User: Which surface of the DUF3303 domain-containing protein from Clostridia does this nanobody cover?

Target: MLFLAKVRIDEKKIVELGKKLETGELDKSNIQMTHCLKDDPAVGISIWEVEDSEIFEEKFAPFKEYYEEIYEISPVVLPEESMKMLMNKI

Starting nanobody: QVQLVESGGGLVQPGGSLRLSCAASGFTFSSRDMSWVRQAPGEGFEWVSSIDSDGDTYDGDSAKGRFTTSRDDAKNTLYLQMSNLQPEDTGVYYCATVTYDSNFWFDFSWGQGTQVTVSS

Co-folded model of the target and the binder:
Amino acid sequence: MLFLAKVRIDEKKIVELGKKLETGELDKSNIQMTHCLKDDPAVGISIWEVEDSEIFEEKFAPFKEYYEEIYEISPVVLPEESMKMLMNKI
Amino acid sequence: QVQLVESGGGLVQPGGSLRLSCAASGFTFSSRDMSWVRQAPGEGFEWVSSIDSDGDTYDGDSAKGRFTTSRDDAKNTLYLQMSNLQPEDTGVYYCATVTYDSNFWFDFSWGQGTQVTVSS
């Protein structure tokens, strides 16, 4: 499953976050394609690839401490699946 | 394999000076942004300063006006010149390099740290 996450990193915790990623205490392996707002680079938009929503919650929970804000969490689909859904809407 | 080894820490009196060094290997040092990070006893990590591959420096609030970061790309060495040291500057000082990760904001590599103790 894919989830879109739009979050703000807590700038006061960037160094600690970096250390925990380096030691493996936090696992970023399910996170893909992070893009940051040009006007607010602490805000990132990422795709999480996980097996299901229960695994998503498990993998996402430790990161919450390092986010100042969570703007959006949404299940998403690839463009191919979206097109199939649109074509079948009748 | 990225390796970073800090040295030059020690015991110094308030108002004193120290020069820290970080020997880097396992990557193209001249193309990498480098940073100094510190951890006071019982505290979290604090960003001290950074220097980019062009030699431009970016200082944290605690370092501004007192610390000078430099690099010698021929020697693969990062430096931190600290002056007017105060007891609150006591801590372990780490050399770090960040790589930008297309999947996440960043990755860090860290050295083992060097102890700086400012005490009368």

Model: It covers a largely hydrophobic patch where the target's helix bearing Ile14 to Glu22 meets strands carrying Val7, Ile9, Thr34, Cys36 and Gly44, with Lys28 on a nearby loop. The binder uses its CDR3 loop and part of its framework, numbered sequentially along the chain. All structures and binding effects here are computed, and none is measured. Each mutant is built on and compared with the reference, the best design so far.

User: What does changing the binder's phenylalanine 104 to tyrosine do?

Model: This CDR3 residue lies against the target's Leu17, Leu21, Lys28, Ile31 and Phe63. The substitution is predicted to destabilize the complex, and no reliable binding geometry emerges. The added hydroxyl probably suits those mostly greasy surroundings poorly.

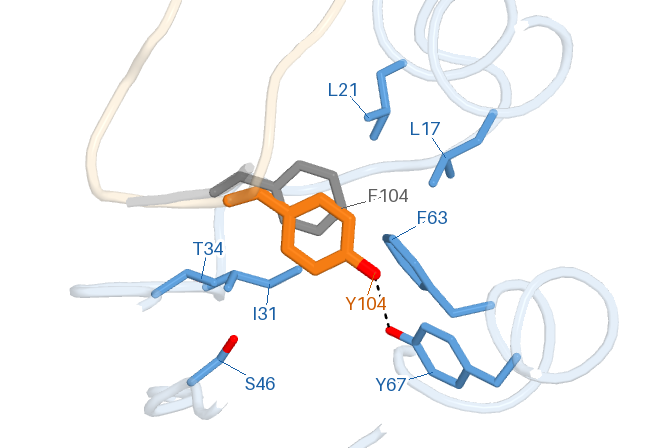
Phenylalanine 104 to tyrosine near target Leu17, Leu21, Ile31 and Phe63, with the old side chain gray, the new one orange and target residues blue. Only one of the repeated predictions is pictured each time, with dashes for its possible hydrogen bonds; the text goes by what most predictions agree on, which may be fewer bonds.

User: And phenylalanine 106 to tyrosine, further along CDR3?

Model: Phe106 rests on Ile14 and Leu17 of the target helix. Tyrosine is predicted to destabilize the complex, leaving the binder's placement uncertain. Neither aliphatic side chain can hydrogen-bond to a hydroxyl, which may explain the cost.

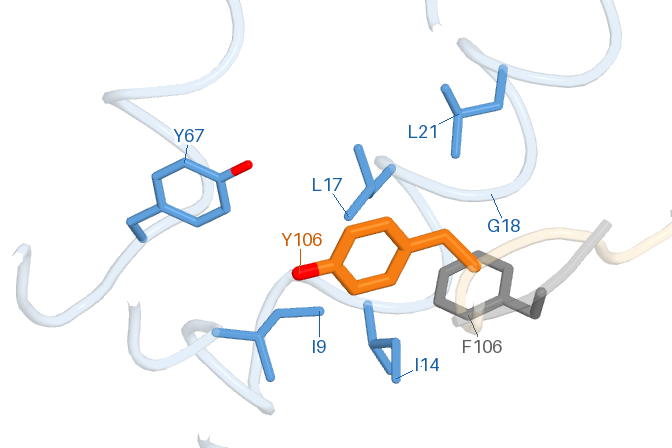
Phenylalanine 106 to tyrosine, with target Ile14, Leu17 and Leu21.

User: What about serine 102 to asparagine, tryptophan 105 to leucine and phenylalanine 106 to threonine together?

Model: Ser102 only grazes target Met33 and Thr34, while Phe106 meets the helix. Trp105 covers the target's Val7, Ile9, Thr34, Cys36 and Gly44 and hydrogen-bonds to its Pro41 backbone. The predicted effect is to destabilize the complex, with no dependable model of the interface. Shrinking two aromatics plausibly leaves hydrophobic surface uncovered, though the substitutions cannot be judged separately.

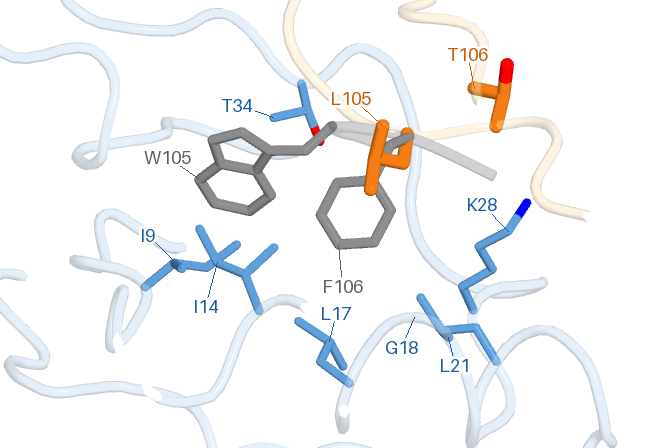
Tryptophan 105 to leucine and phenylalanine 106 to threonine, laid onto the earlier design's pose, with target Ile9, Ile14, Leu17 and Thr34.

User: Suppose asparagine 103 goes to arginine, phenylalanine 104 to glutamine and phenylalanine 108 to leucine.

Model: In CDR3, Asn103 touches target Gln32 and hydrogen-bonds with Met33 and Thr34. Phe104 occupies the greasy site around target Leu21, and Phe108 lies over target Gly18. This mutant is predicted to destabilize the complex, and its contacts are unresolved. Polar glutamine in a hydrophobic site is one suspect, but either other substitution could contribute.

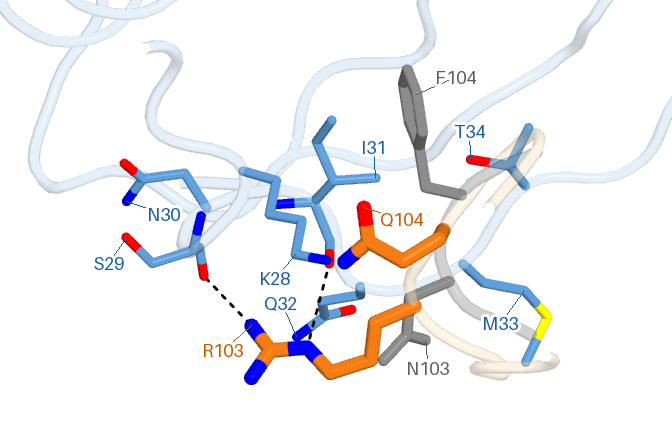
Phenylalanine 104 to glutamine and asparagine 103 to arginine, with target Lys28, Ile31, Gln32 and Thr34.

User: How about aspartate 33 to proline, aspartate 101 to glycine and tryptophan 105 to leucine?

Model: The binder's Asp33, in CDR1, has no lasting target contact. Its Asp101, in CDR3, forms a salt bridge with target Lys28, and Trp105 covers the strands. Together the substitutions are predicted to destabilize the complex. No trustworthy arrangement results, perhaps because a charge pair and a large ring disappear at once.

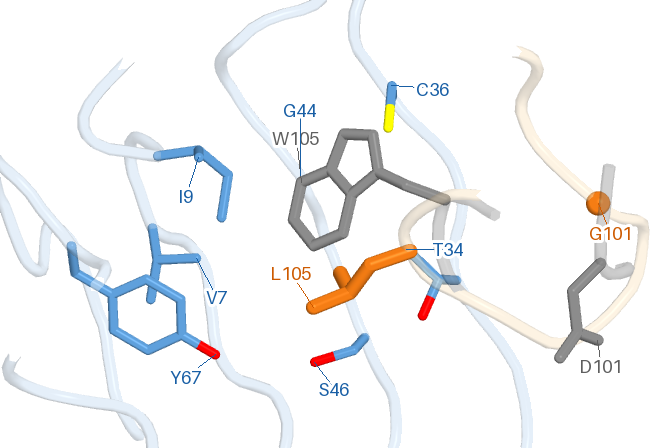
Tryptophan 105 to leucine and aspartate 101 to glycine, with target Val7, Ile9, Thr34 and Cys36.

User: What happens with phenylalanine 108 to methionine?

Model: Phe108 sits over Gly18 of the target helix. Methionine is predicted to stabilize the complex greatly, and this mutant becomes the reference. Met108 still covers Gly18, while the binder's Phe106 gains target Leu21 and its framework Trp110 reaches Gly18 too. Glycine leaves the helix backbone exposed, and a flexible side chain there may let neighbouring residues settle closer than a rigid ring does.

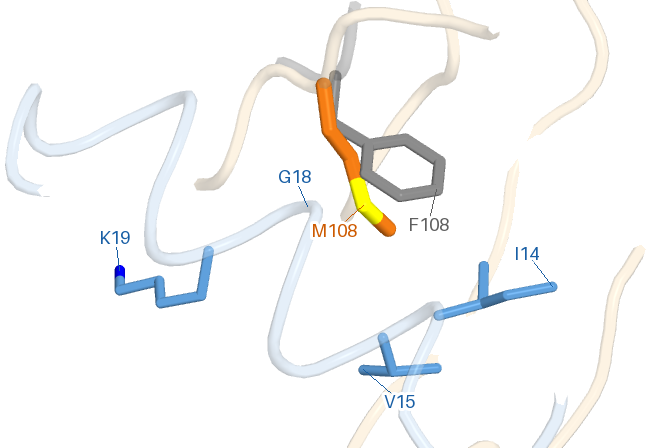
Phenylalanine 108 to methionine, with target Ile14, Val15, Gly18 and Lys19.

User: With Met108 in place, what does asparagine 103 to proline do?

Model: In this reference, Asn103 touches target Gln32, and its backbone hydrogen-bonds to target Thr34. Proline is predicted to destabilize the complex. It keeps both contacts and adds a backbone-to-backbone bond with Thr34. However, the binder's Asp101 and Phe104 lose target Lys28, and Phe106 loses target Leu21. Proline's constrained backbone seems to fit locally while shifting the rest of this loop.

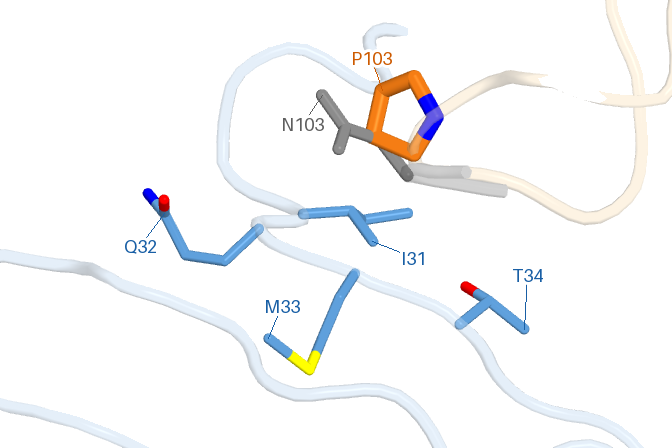
Asparagine 103 to proline, with target Ile31, Gln32, Met33 and Thr34.

User: And tryptophan 105 to phenylalanine?

Model: Trp105 spans the target strands from Val7 to Gly44 and bonds to the target's Pro41 backbone. The prediction is that phenylalanine strongly destabilizes the complex, with no well-defined docking. The smaller ring cannot donate that hydrogen bond and may fill the site poorly in this version of the loop.

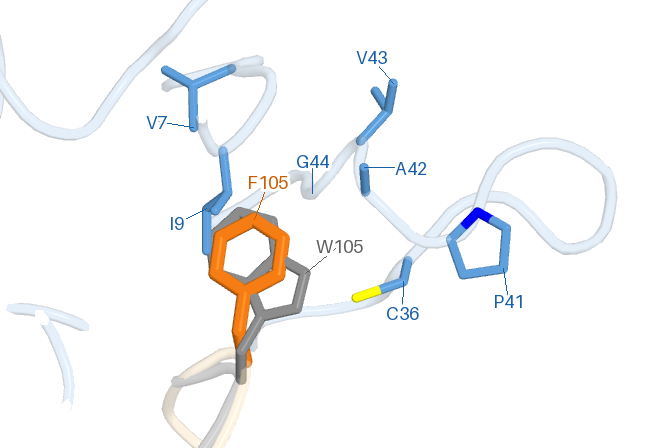
Tryptophan 105 to phenylalanine, with target Val7, Ile9, Cys36 and Pro41.

User: What about tryptophan 105 to proline?

Model: This replaces the same ring over target Ile9, Thr34 and Cys36. A large destabilization of the complex is predicted, and the interface cannot be modelled reliably. Proline probably reaches too little of the strand surface and may also bend the loop.

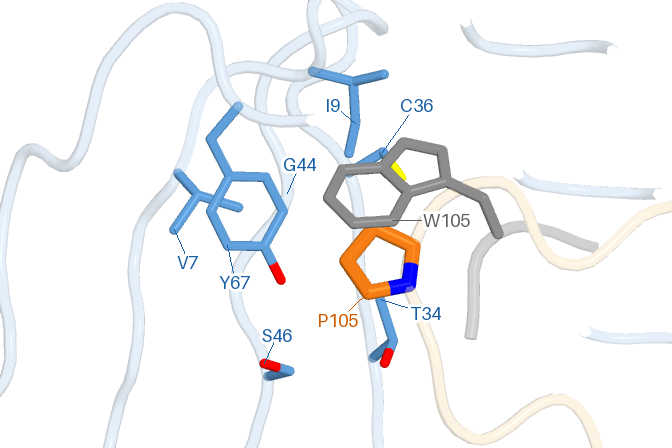
Tryptophan 105 to proline, with target Val7, Ile9, Thr34 and Cys36.

User: How does methionine 108 to tyrosine fare?

Model: Met108 lies against target Gly18. Tyrosine is predicted to destabilize the complex severely, leaving no credible bound arrangement. That fits the idea that a bulky, rigid ring sits less comfortably against this helix.

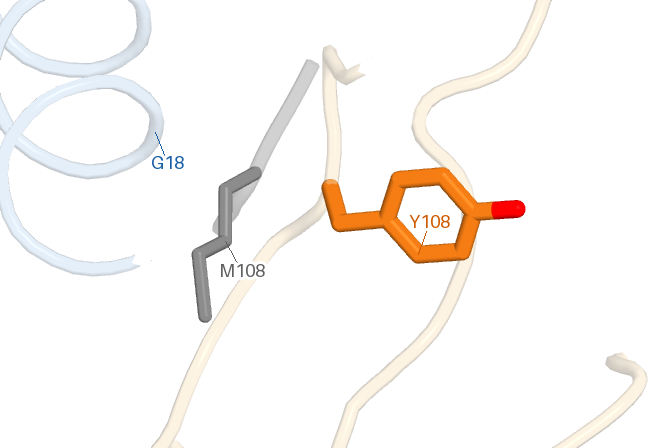
Methionine 108 to tyrosine, with target Gly18.

User: Take valine 98 to isoleucine, asparagine 103 to proline and tryptophan 105 to phenylalanine together.

Model: Val98, early in CDR3, has no persistent target contact. Asn103 meets target Gln32 and Thr34, and Trp105 covers the strands. The combination is predicted to destabilize the complex greatly, and its placement is unclear. The substitutions at 103 and 105 are each unfavorable alone, and adding isoleucine apparently does not compensate.

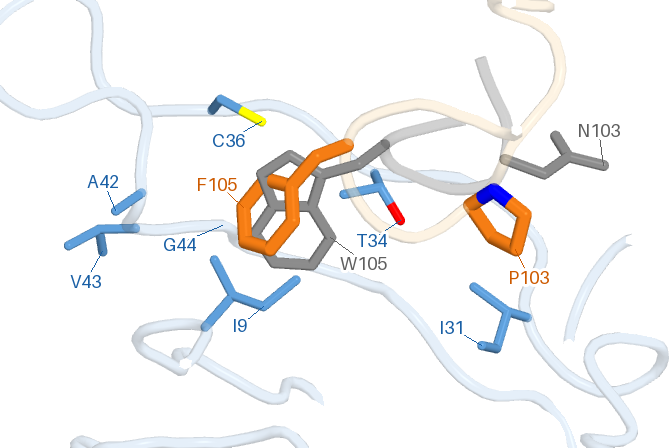
Tryptophan 105 to phenylalanine and asparagine 103 to proline, with target Ile9, Ile31, Thr34 and Cys36.

User: And threonine 99 to asparagine with asparagine 103 to proline and tryptophan 105 to phenylalanine?

Model: Thr99, also in CDR3, makes no steady target contact, while Asn103 and Trp105 meet the strands as before. This set is predicted to stabilize the complex and becomes the reference, with Met108 retained.

Pro103 now touches target Ile31 and hydrogen-bonds through its backbone to Thr34. Phe105 keeps tryptophan's packing partners and adds target Val43, without the Pro41 bond. The binder's Phe104 gains target Ile9, and its framework Phe45 trades target Lys19 for Lys12 and Ile14. Binder Val37 loses target Val15, and Asp101 loses its salt bridge.

Asn99 makes no steady contact either, so contacts do not explain the contrast with the preceding mutant. It may reshape the loop to accommodate the other two substitutions, but it is never tested alone.

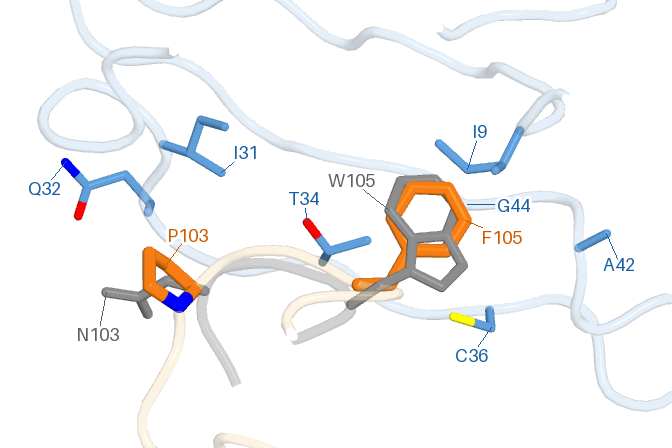
Tryptophan 105 to phenylalanine and asparagine 103 to proline, with target Ile9, Ile31, Gln32, Thr34 and Cys36.

User: From that reference, what does proline 103 to leucine do?

Model: Pro103 sits against target Ile31, with its backbone bonded to Thr34. Leucine is predicted to destabilize the complex sharply, and no convincing pose remains. Since leucine is also hydrophobic, proline's compactness or backbone constraint probably matters in this loop.

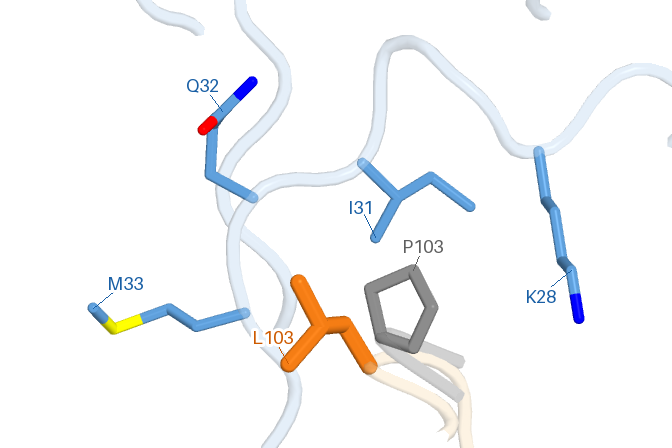
Proline 103 to leucine, with target Lys28, Ile31, Gln32 and Met33.

User: What about phenylalanine 104 to leucine, phenylalanine 106 to tyrosine and aspartate 107 to glutamate?

Model: Phe104 now nestles among the target's Ile9, Leu21, Ile31, Phe63 and Tyr67, and Phe106 meets its Ile9, Ile14 and Ala42. Asp107, their CDR3 neighbour, touches target Leu21 and forms a salt bridge with Lys28. Predictions have this mutant heavily destabilizing the complex, with the binding mode unsettled. A lost ring, an added hydroxyl and a longer acid could each disturb the fit.

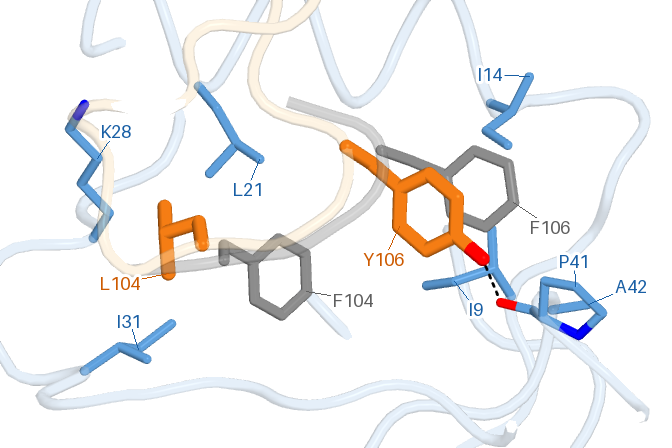
Phenylalanine 106 to tyrosine and phenylalanine 104 to leucine, with target Ile9, Ile14, Leu21 and Ile31.

User: And phenylalanine 105 to asparagine?

Model: Phe105 covers target Val7, Ile9, Thr34, Cys36, Val43 and Gly44. Asparagine is predicted to destabilize the complex substantially, and its contacts cannot be assigned. A small polar amide is probably a poor cover for this broad, mostly nonpolar surface.

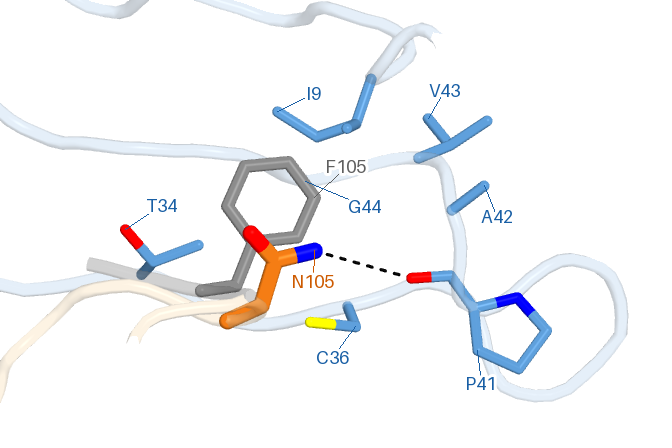
Phenylalanine 105 to asparagine, with target Ile9, Thr34, Cys36 and Val43.

User: Suppose serine 102 goes to glutamine, phenylalanine 105 to histidine and methionine 108 to tyrosine.

Model: Here Ser102 only brushes target Lys28 and Met108 only skims target Gly18, while Phe105 lies across the strands. The expected result is to destabilize the complex greatly, with no secure placement. Histidine is more polar than phenylalanine, and tyrosine at 108 is unfavorable in the earlier reference, but the blame cannot be divided.

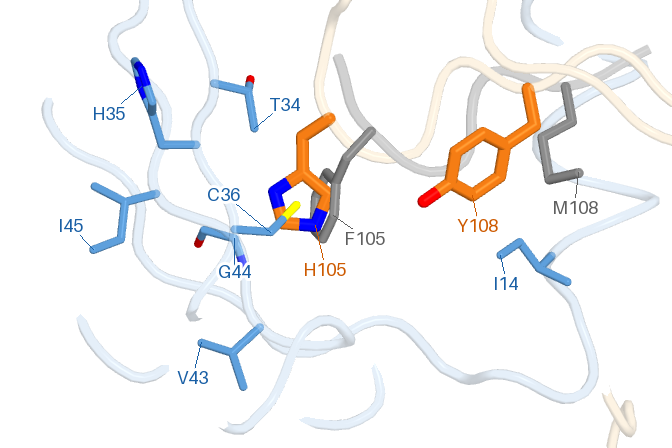
Phenylalanine 105 to histidine and methionine 108 to tyrosine, with target Ile14, Thr34, Cys36 and Val43.

User: How about proline 103 to asparagine, phenylalanine 105 to proline and methionine 108 to phenylalanine?

Model: Pro103 meets target Ile31 and Thr34, Phe105 covers the strands, and Met108 lightly touches target Gly18. These substitutions are predicted to destabilize the complex by a wide margin, leaving the interface undefined. Two restore starting residues, so losing the aromatic at 105 is a plausible cause, though the reversions may also cost something.

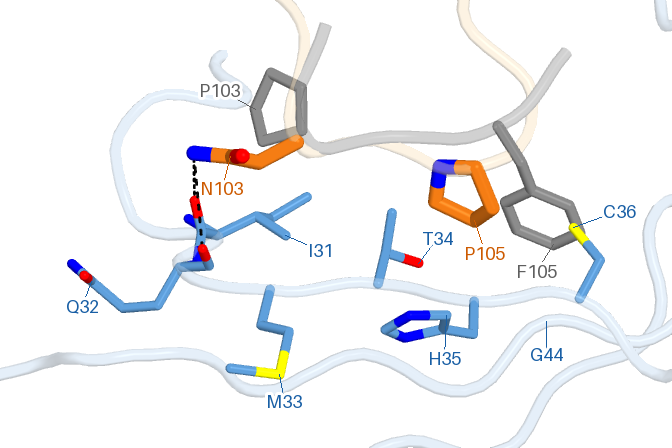
Phenylalanine 105 to proline and proline 103 to asparagine, with target Ile31, Thr34, Cys36 and Gly44.

User: What does serine 102 to aspartate do?

Model: Ser102 makes only glancing contact with target Lys28. Aspartate is predicted to destabilize the complex markedly, and no reliable structure emerges. That light contact does not explain the result. Despite the nearby lysine, another negative charge close to the binder's Asp101 and Asp107 might disturb the loop.

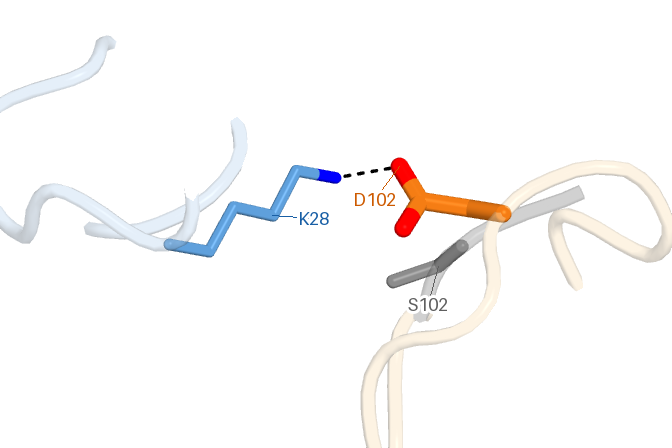
Serine 102 to aspartate, with target Lys28.

User: Which design comes out best overall?

Model: It is the one combining threonine 99 to asparagine, asparagine 103 to proline, tryptophan 105 to phenylalanine and phenylalanine 108 to methionine. It is predicted to form a far more stable complex than the starting nanobody, although confidence in its modelled interface is only moderate.

Final nanobody: QVQLVESGGGLVQPGGSLRLSCAASGFTFSSRDMSWVRQAPGEGFEWVSSIDSDGDTYDGDSAKGRFTTSRDDAKNTLYLQMSNLQPEDTGVYYCATVNYDSPFFFDMSWGQGTQVTVSS

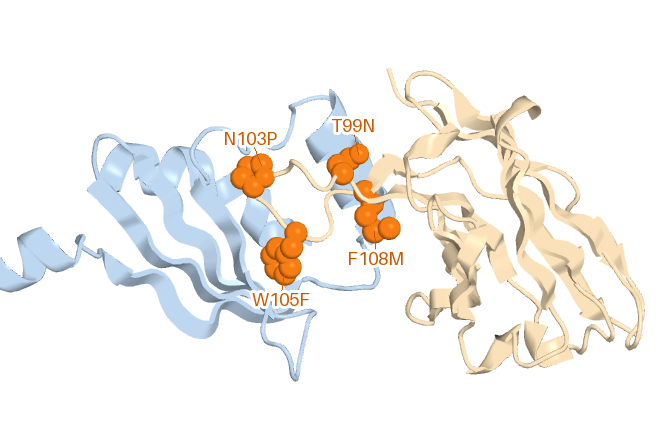
The whole final complex, with the target pale blue, the binder pale orange and side chains that differ from the start as orange spheres.

User: So what does this target want from a binder?

Model: The predictions favor a run of hydrophobic aromatics in CDR3. The binder's Phe104 fills the site around target Leu21, Ile31 and Phe63, Phe105 covers the strands around Ile9 and Cys36, and Phe106 meets Ile9, Ile14 and Ala42. Beside them, the binder's backbone at 103 bonds to target Thr34, and its Asp107 pairs with target Lys28. Framework residues Phe45, Tyr94 and Trp110 gather around target Val15, with Trp110 also bonding to the target's Ile14 backbone.

At binder position 108, flexible methionine is favored over phenylalanine or tyrosine. Pro103 and Phe105 are favored only together with Asn99, and without it asparagine at 103 and tryptophan at 105 do better. The predictions argue against tyrosine at 104 or 106, small or polar residues at 105, leucine at 103 and aspartate at 102.